# Editing a nanobody against a Bacteroidales DUF3791 protein

The site on this DUF3791 domain-containing protein from Bacteroidales posed a mixed chemical problem. Its helices displayed tyrosines, a tryptophan and aliphatic side chains alongside acidic and other polar groups, so a binder had to cover greasy surface without leaving buried charges unpaired.

Target sequence: MSLRISSDEELKTIFVSSCIETVANHLECSASDVYLRMQRVGFIEGYIWKYYDTLHTQSREYVLDDVLEALNNWEKVKITNNKDT

Starting nanobody (VHH): EVQLQASGGGLVQAGGSLRLSCAASGRTFGVNAMAWFRQAPGKEREFVTAIRLSDGKTSYTDSVKGRFTISRDNAKNTVYLEMNSLKPEDTAVYYCATALQVGLHGLRHPEHAEYWGQGTQVTVSS

Computed backbone of the complex, before any changes:
């Protein structure tokens, strides 16, 4: 049996899951709720995936602080766009 | 597209002061934080300070804490860097930088910055 875990896409997917779990633990809510929140604004591909090279080398505390702030920023943009249609 | 205009650099004696400005223009919706970096000859570009525009929360690298103060004027889309008690090791080109929807923490990394000012030279003589 050969282990196939080295593709760039697989590593990024594992890291995204780790970010979701870290945020969910902090907010004391379900991982599903965090996932939907991120998906609604395109955050997974637009932020976490895009900045994987930097983020995955940082501490858990740094990633939590950065991802929470960035997610809030992404949500503010989404809400503003909906209000001004 | 965001354009950044940095200014205020110059030559000053050690112990002196300078005030840098960075004005943002263009499509600035979504700019949530602004940062200053600096690069001395032969060195890597390093983080100096950043400010979150919504609430004014700041972050400073250790070597400038207590000497430099970042501030913002949201009505002018401008941030300022007041540099006091300047030392020769502060000599560098100072760059302001930002990115859309990147926060205070993310802007500590030059890899996350999307828009850069042209830089302004600060020279501190002994």
């Amino acid at each position: 049996m050969s282990l196939r875990i080295s593709s760039d896409e697989e590593l990024k997917t594992i890291f995204v899951s780790s970010c979701i779990e870290t945020v969910a633990n902090h907010l004391e809510c379900s991982a599903s709720d965090v996932y939907l929140r991120m998906q609604r604004v395109g955050f997974i591909e637009g932020y976490i995936w895009k900045y994987y090279d930097t983020l995955h080398t940082q501490s858990r505390e740094y990633v939590l602080d950065d991802v929470l702030e960035a997610l809030n920023n992404w949500e503010k943009v989404k809400i503003t766009n909906n209000k001004d249609t | 597209e965001v354009q950044l205009q940095a200014s205020g650099g110059g030559l000053v004696q050690a112990g002196g002061s300078l005030r840098l400005s960075c004005a943002a223009s263009g499509r600035t919706f979504g700019v949530n934080a602004m940062a200053w970096f600096r690069q001395a000859p032969g060195k890597e570009r390093e983080f100096v300070t950043a400010i979150r525009l919504s609430d004014g929360k700041t972050s400073y690298t250790d070597s400038v804490k207590g000497r430099f103060t970042i501030s913002r004027d949201n009505a002018k889309n401008t941030v300022y860097l007041e540099m006091n008690s300047l030392k020769p090791e502060d000599t560098a080109v100072y760059y302001c930088a930002t990115a859309l929807q990147v926060g205070l923490h993310g802007l500590r990394h030059p890899e996350h910055a999307e828009y850069w000012g042209q830089g302004t030279q600060v020279t501190v003589s002994s």

Residues are numbered sequentially along each chain, not by an antibody scheme. All structures and outcomes here are computed predictions, plausible but never checked by measurement.

At the start, the binder's CDR1 lay against target N73, V77 and T80, its CDR2 paired with target E69, and its CDR3 ran from target Y51 to V77. Each mutant was built on, and compared with, the best design so far, called the working design.

## V to L at position 102

With V to L at position 102, the binder was predicted to grip the target worse. This CDR3 valine had only grazed target Y47, Y51 and N73. The longer leucine left no reliable pose to explain the loss, and was not kept.

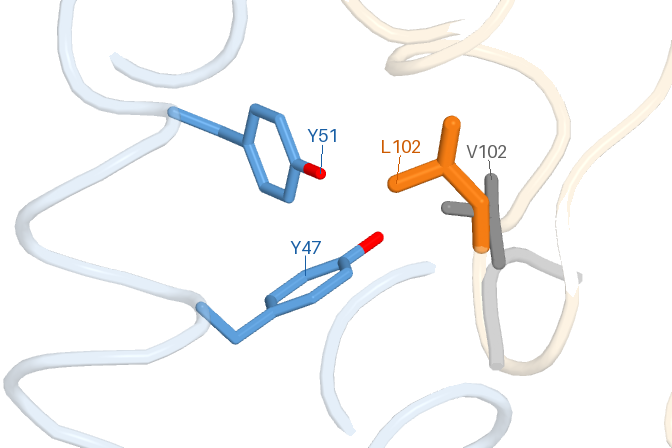
V to L at binder position 102 near target Y47 and Y51, with the old side chain gray, the new one orange and target residues blue. Here and below, any dashes link polar atoms that lie close in one sampled model; only those that persist from model to model count as bonds in the text.

## V to D at position 102

Swapping V to D at position 102 left a weaker predicted binder, and valine stayed. No dependable pose emerged, but a carboxylate may have been costly to bury beside the target tyrosines that valine had brushed.

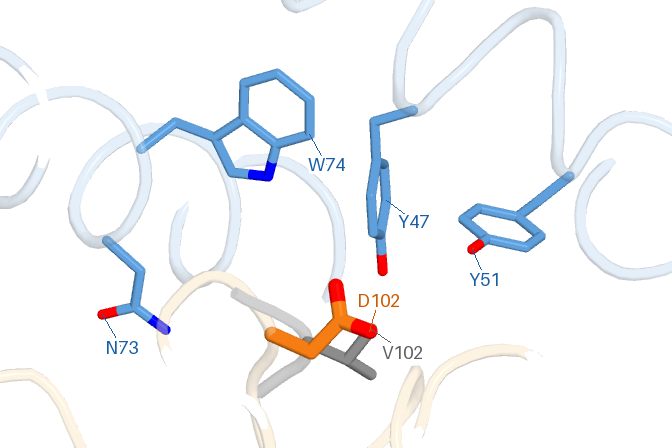
V to D at binder position 102, with target Y47, Y51, N73 and W74.

## G to L at position 106

Relative to the working design, G to L at position 106 made a better predicted binder. The CDR3 glycine had offered a backbone hydrogen bond to target D66. Leucine instead packed against target Y47, Y51, T54 and L55, probably filling a hydrophobic hollow that glycine left empty.

The pose shifted. Binder R52 traded its salt bridge from target E69 to D65, binder F29 reached target K76, and binder S54 hydrogen-bonded to E69. Hydrogen bonds from binder L104 to target E69 and binder H109 to target Y62 were lost. This mutant became the working design.

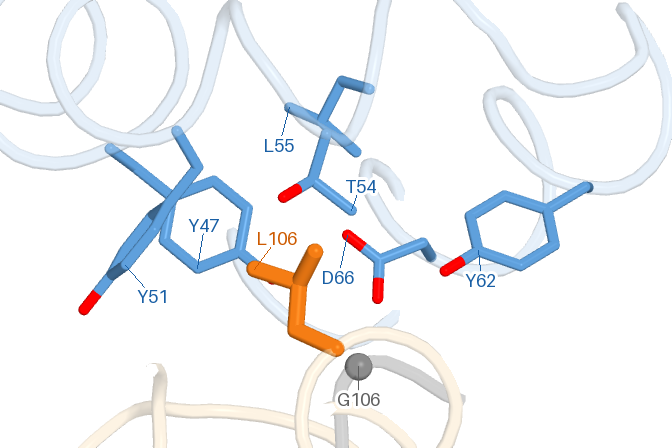
G to L at binder position 106, with target Y47, Y51, T54 and L55.

## F to S at position 29, L to F at 106, R to D at 108

The mutant combining F to S at 29, L to F at 106 and R to D at 108 looked far worse than the working design in the model, and was dropped. Binder F29 had covered target K76, V77 and T80, L106 had occupied the hollow, and R108 had skimmed target Y62. No credible pose remained, and this mutant alone could not apportion the blame.

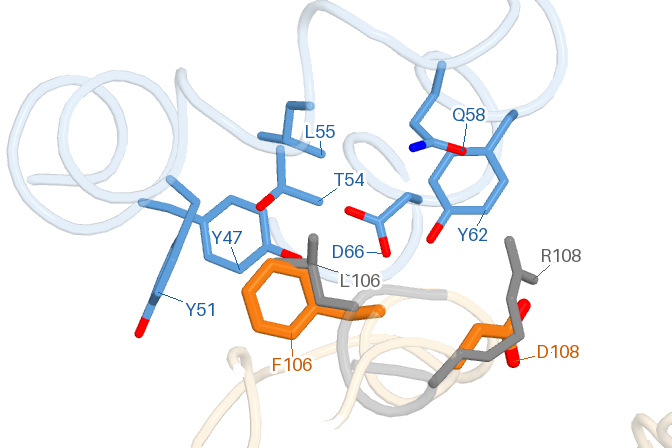
L to F at binder position 106 and R to D at 108, with target Y47, Y51, L55 and Y62.

## L to P at position 100, Q to P at 101, R to L at 108

Once L to P at 100, Q to P at 101 and R to L at 108 were introduced, the predicted interaction weakened sharply, and none was kept. Binder L100 and R108 had made little or no contact, but Q101 had packed against target W74 and V77 and hydrogen-bonded to W74 through backbone. Prolines restrict the backbone and lack an amide hydrogen, so they may have distorted CDR3, though no trustworthy pose showed this.

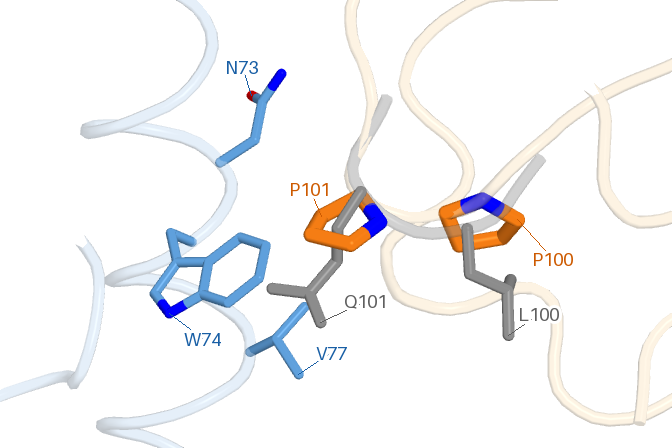
L to P at binder position 100 and Q to P at 101, with target N73, W74 and V77.

## L to Y at position 106

Predicted affinity after L to Y at position 106 was greatly reduced, so leucine stayed. The model found no convincing pose. A rigid, hydroxyl-bearing ring was probably too large for the space between target Y47, Y51, T54 and L55.

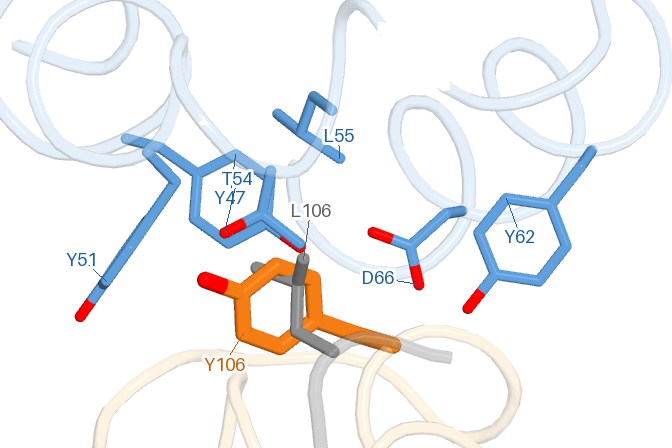
L to Y at binder position 106, with target Y47, Y51, T54 and L55.

## K to R at position 57

With K to R at position 57, the modelled grip was about the same. Either cation at this CDR2 position formed a salt bridge with target D65, which plausibly made them interchangeable. Binder R52 also regained its bridge to target E69, but the working design kept lysine.

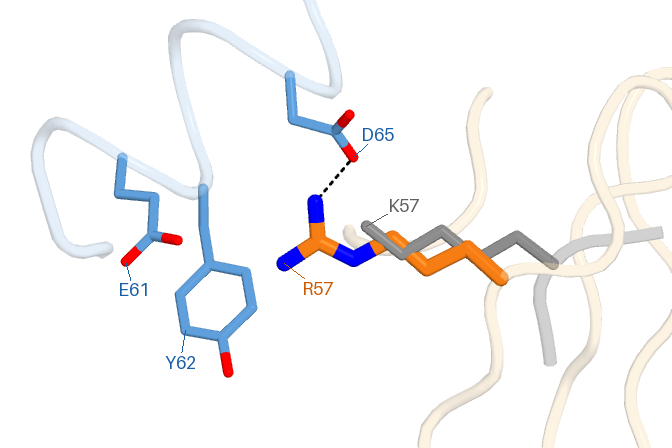
K to R at binder position 57, with target E61, Y62 and D65.

## V to L at position 102

Swapping V to L at position 102, now with L106 present, gave a stronger predicted binder. Both side chains packed against target Y51, while binder G103 gained a backbone hydrogen bond to target Y47 and binder R52 bridged to target E69 again. The same edit had hurt the starting design, so the shifted pose may have made room for the longer side chain. The edit joined the working design.

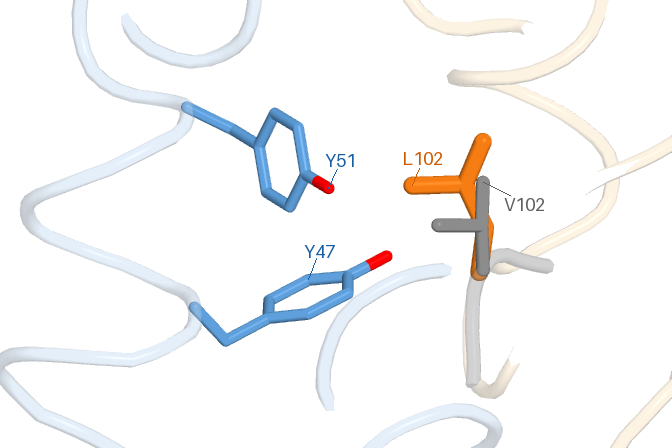
V to L at binder position 102, with target Y47 and Y51.

## L to F at position 106

Relative to the working design, L to F at position 106 made a far poorer predicted binder and was discarded. Leucine's fit against target Y47, Y51, T54 and L55 gave way to no reliable pose. Since phenylalanine lacks tyrosine's hydroxyl, the ring's size or shape was the likely problem for both.

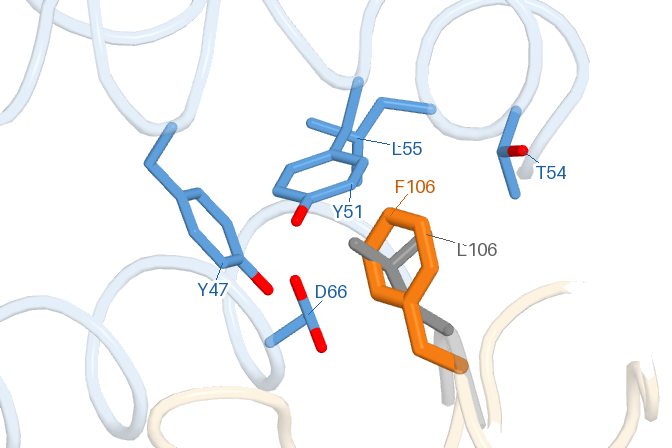
L to F at binder position 106, with target Y47, Y51, T54 and L55.

## F to D at position 29, Q to L at 101, H to F at 105

The mutant with F to D at 29, Q to L at 101 and H to F at 105 looked neither better nor worse in the model, and was not adopted. Binder D29 gave up the packing on target K76, V77 and T80, while L101 preserved glutamine's contacts with target W74 and V77. Binder F105 still touched target Y62 but lost histidine's contacts with D65 and D66. Either these losses mattered little or the edits offset one another.

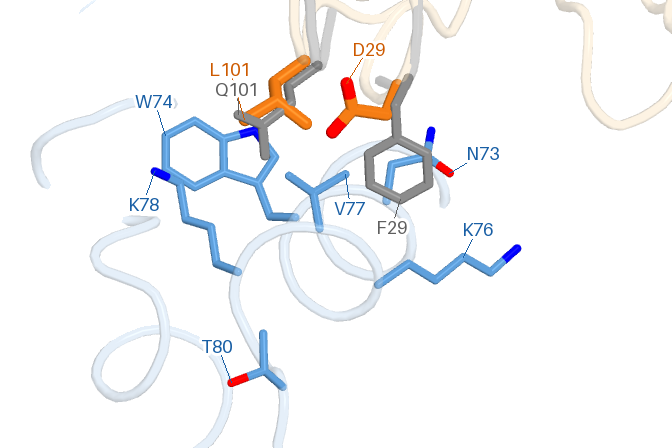
F to D at binder position 29 and Q to L at 101, with target W74, K76, V77 and T80.

## K to G at position 57

Once K to G at position 57 was introduced, the predicted interaction weakened, and lysine was retained. Glycine could not pair with target D65, and binder R52 and H105 lost their bonds to that aspartate too. Binder G103 also lost its hydrogen bond to target Y47. Removing the charge, or loosening CDR2, may have unsettled the wider network.

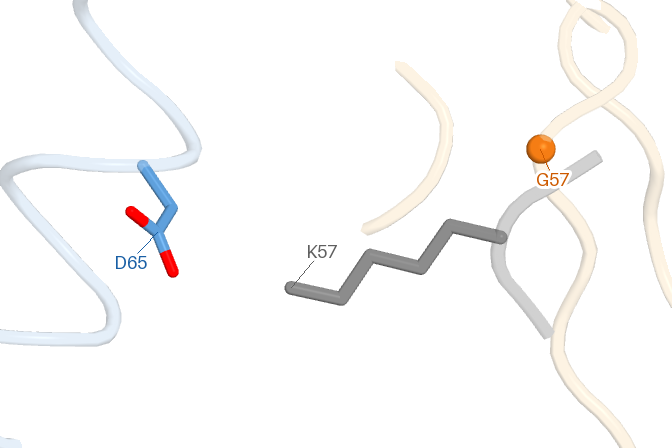
K to G at binder position 57, with target D65.

## Q to W at position 101

Predicted affinity after Q to W at position 101 was reduced, and glutamine stayed. Tryptophan kept the backbone hydrogen bond to target W74 and the packing on W74 and V77, and added N73. These contacts did not explain the loss.

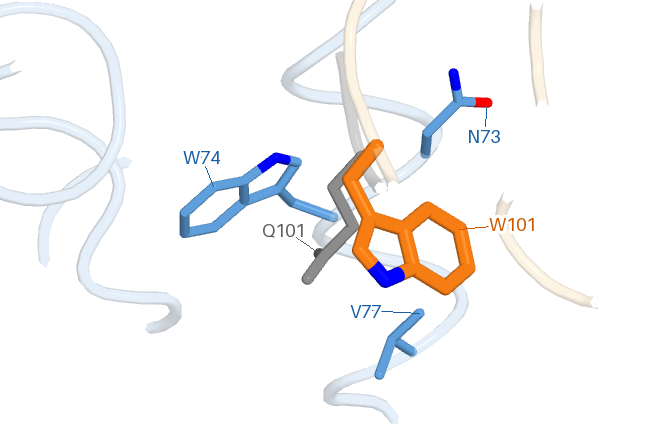
Q to W at binder position 101, with target N73, W74 and V77.

## N to F at position 32, L to I at 104, E to D at 114

With N to F at 32, L to I at 104 and E to D at 114, the binder was predicted to grip better. In CDR1, F32 exchanged asparagine's hydrogen bond to target N73 for broader packing across N73, K76 and V77. Binder I104 made a backbone hydrogen bond to target E69, which leucine had only brushed. Neither acid at 114 held a steady contact.

Binder Q101 moved its backbone hydrogen bond from target W74 to N73, binder H109 regained target Y62, and binder R52 and K57 lost their bridges to target D65. Added nonpolar cover may have helped, but no edit was tested alone. All three entered the working design.

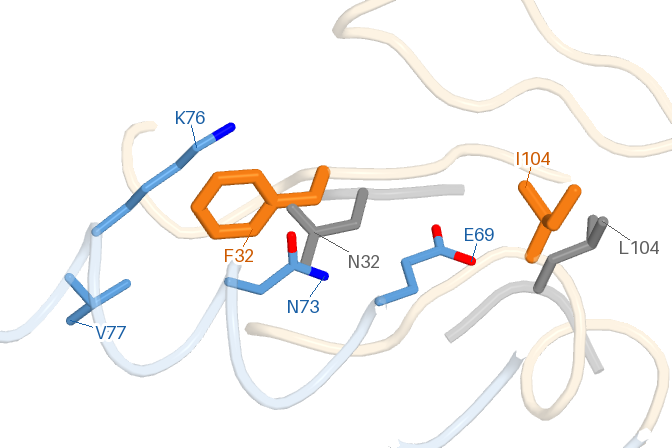
N to F at binder position 32 and L to I at 104, with target E69, N73, K76 and V77.

## L to Y at position 106

Swapping L to Y at position 106 in this updated design left a much weaker predicted binder, and was rejected. Leucine's packing on target Y47, Y51, T54 and L55 again gave way to no dependable pose, suggesting that the hollow still could not take a ring.

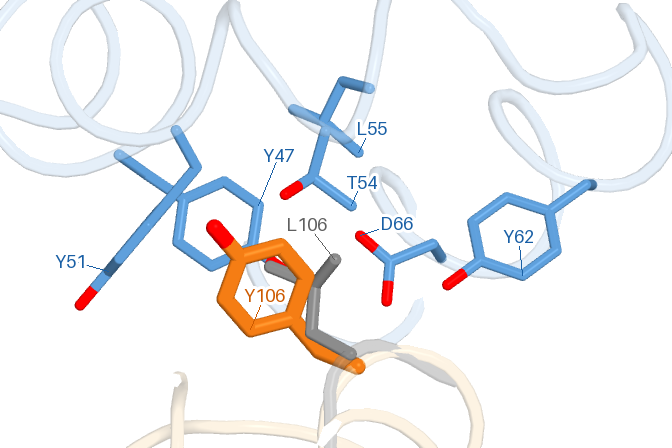
L to Y at binder position 106, with target Y47, Y51, T54 and L55.

## E to Q at position 111

Relative to the working design, E to Q at position 111 made an equivalent predicted binder and was not carried forward. Both CDR3 side chains merely grazed target T54, so the charge probably mattered little.

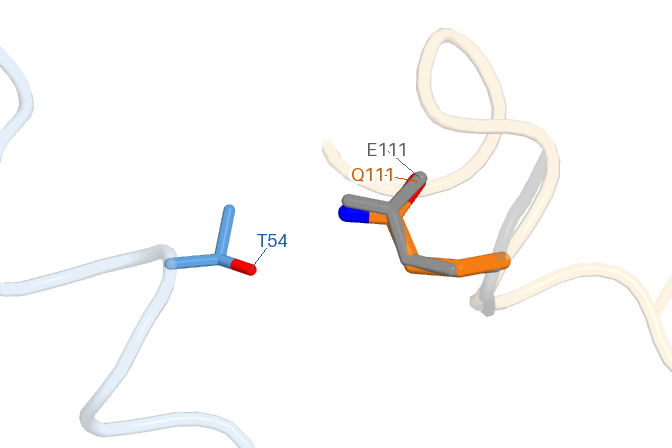
E to Q at binder position 111, with target T54.

## F to R at position 32, G to E at 103, L to F at 106

The mutant with F to R at 32, G to E at 103 and L to F at 106 looked far worse in the model, lacked a credible pose and was dropped. Binder R32 put a cation where phenylalanine had packed on target K76, and E103 put an acid near target E69. Both might have been repelled, but F106 alone had already caused a large loss.

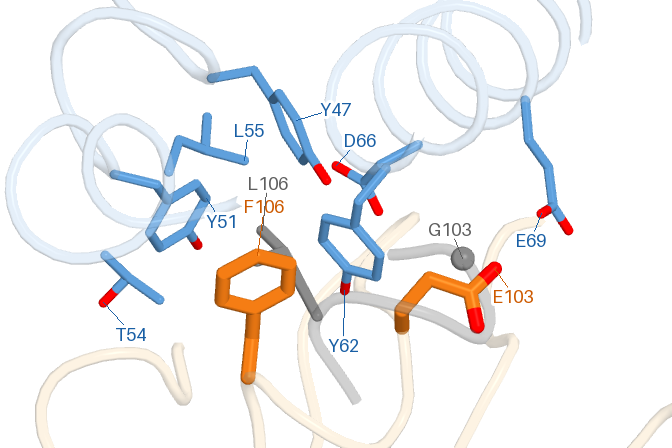
G to E at binder position 103 and L to F at 106, with target Y47, Y51, L55 and E69.

## R to Y at position 52

Once R to Y at position 52 was introduced, the predicted interaction weakened greatly, and arginine stayed. Tyrosine still packed against target E69 but could not form the salt bridge. Binder D55 now sat close to that glutamate, binder I104 lost its hydrogen bond to it, and binder F32 and Q101 shifted toward target W74. Arginine had probably been offsetting the acids on both sides of the interface.

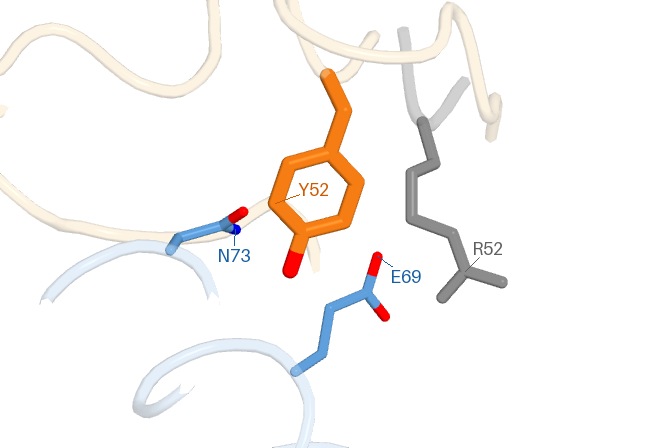
R to Y at binder position 52, with target E69 and N73.

## The final design

The best design carried N to F at 32, V to L at 102, L to I at 104, G to L at 106 and E to D at 114. It was predicted to bind far better than the start, with moderate confidence in the modelled interface.

Final sequence: EVQLQASGGGLVQAGGSLRLSCAASGRTFGVFAMAWFRQAPGKEREFVTAIRLSDGKTSYTDSVKGRFTISRDNAKNTVYLEMNSLKPEDTAVYYCATALQLGIHLLRHPEHADYWGQGTQVTVSS

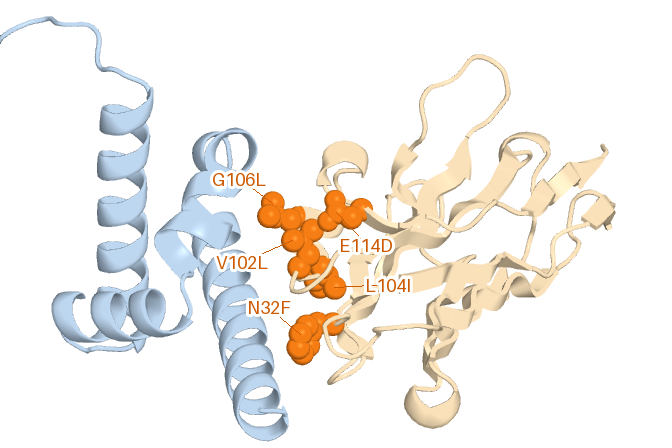
The final complex, with the target pale blue, the binder pale orange and side chains that differ from the start as orange spheres.

## What the target wants from a binder

The predictions favored leucine at binder position 106, against target Y47, Y51, T54 and L55, and arginine at 52, paired with target E69. Leucine at 102 helped beside the target tyrosines only after L106 was present. Phenylalanine at 32, covering target N73, K76 and V77, and isoleucine at 104 were favored as part of a group. Binder F29, Q101, H105, H109 and H112 completed the interface, although the first three could be replaced together at little predicted cost.

The predictions argued against aromatic rings at 106, tyrosine at 52, tryptophan at 101 and, in the starting pose, aspartate at 102. Paired prolines at 100 and 101 were suspect. At 57, either lysine or arginine served, while glycine did worse.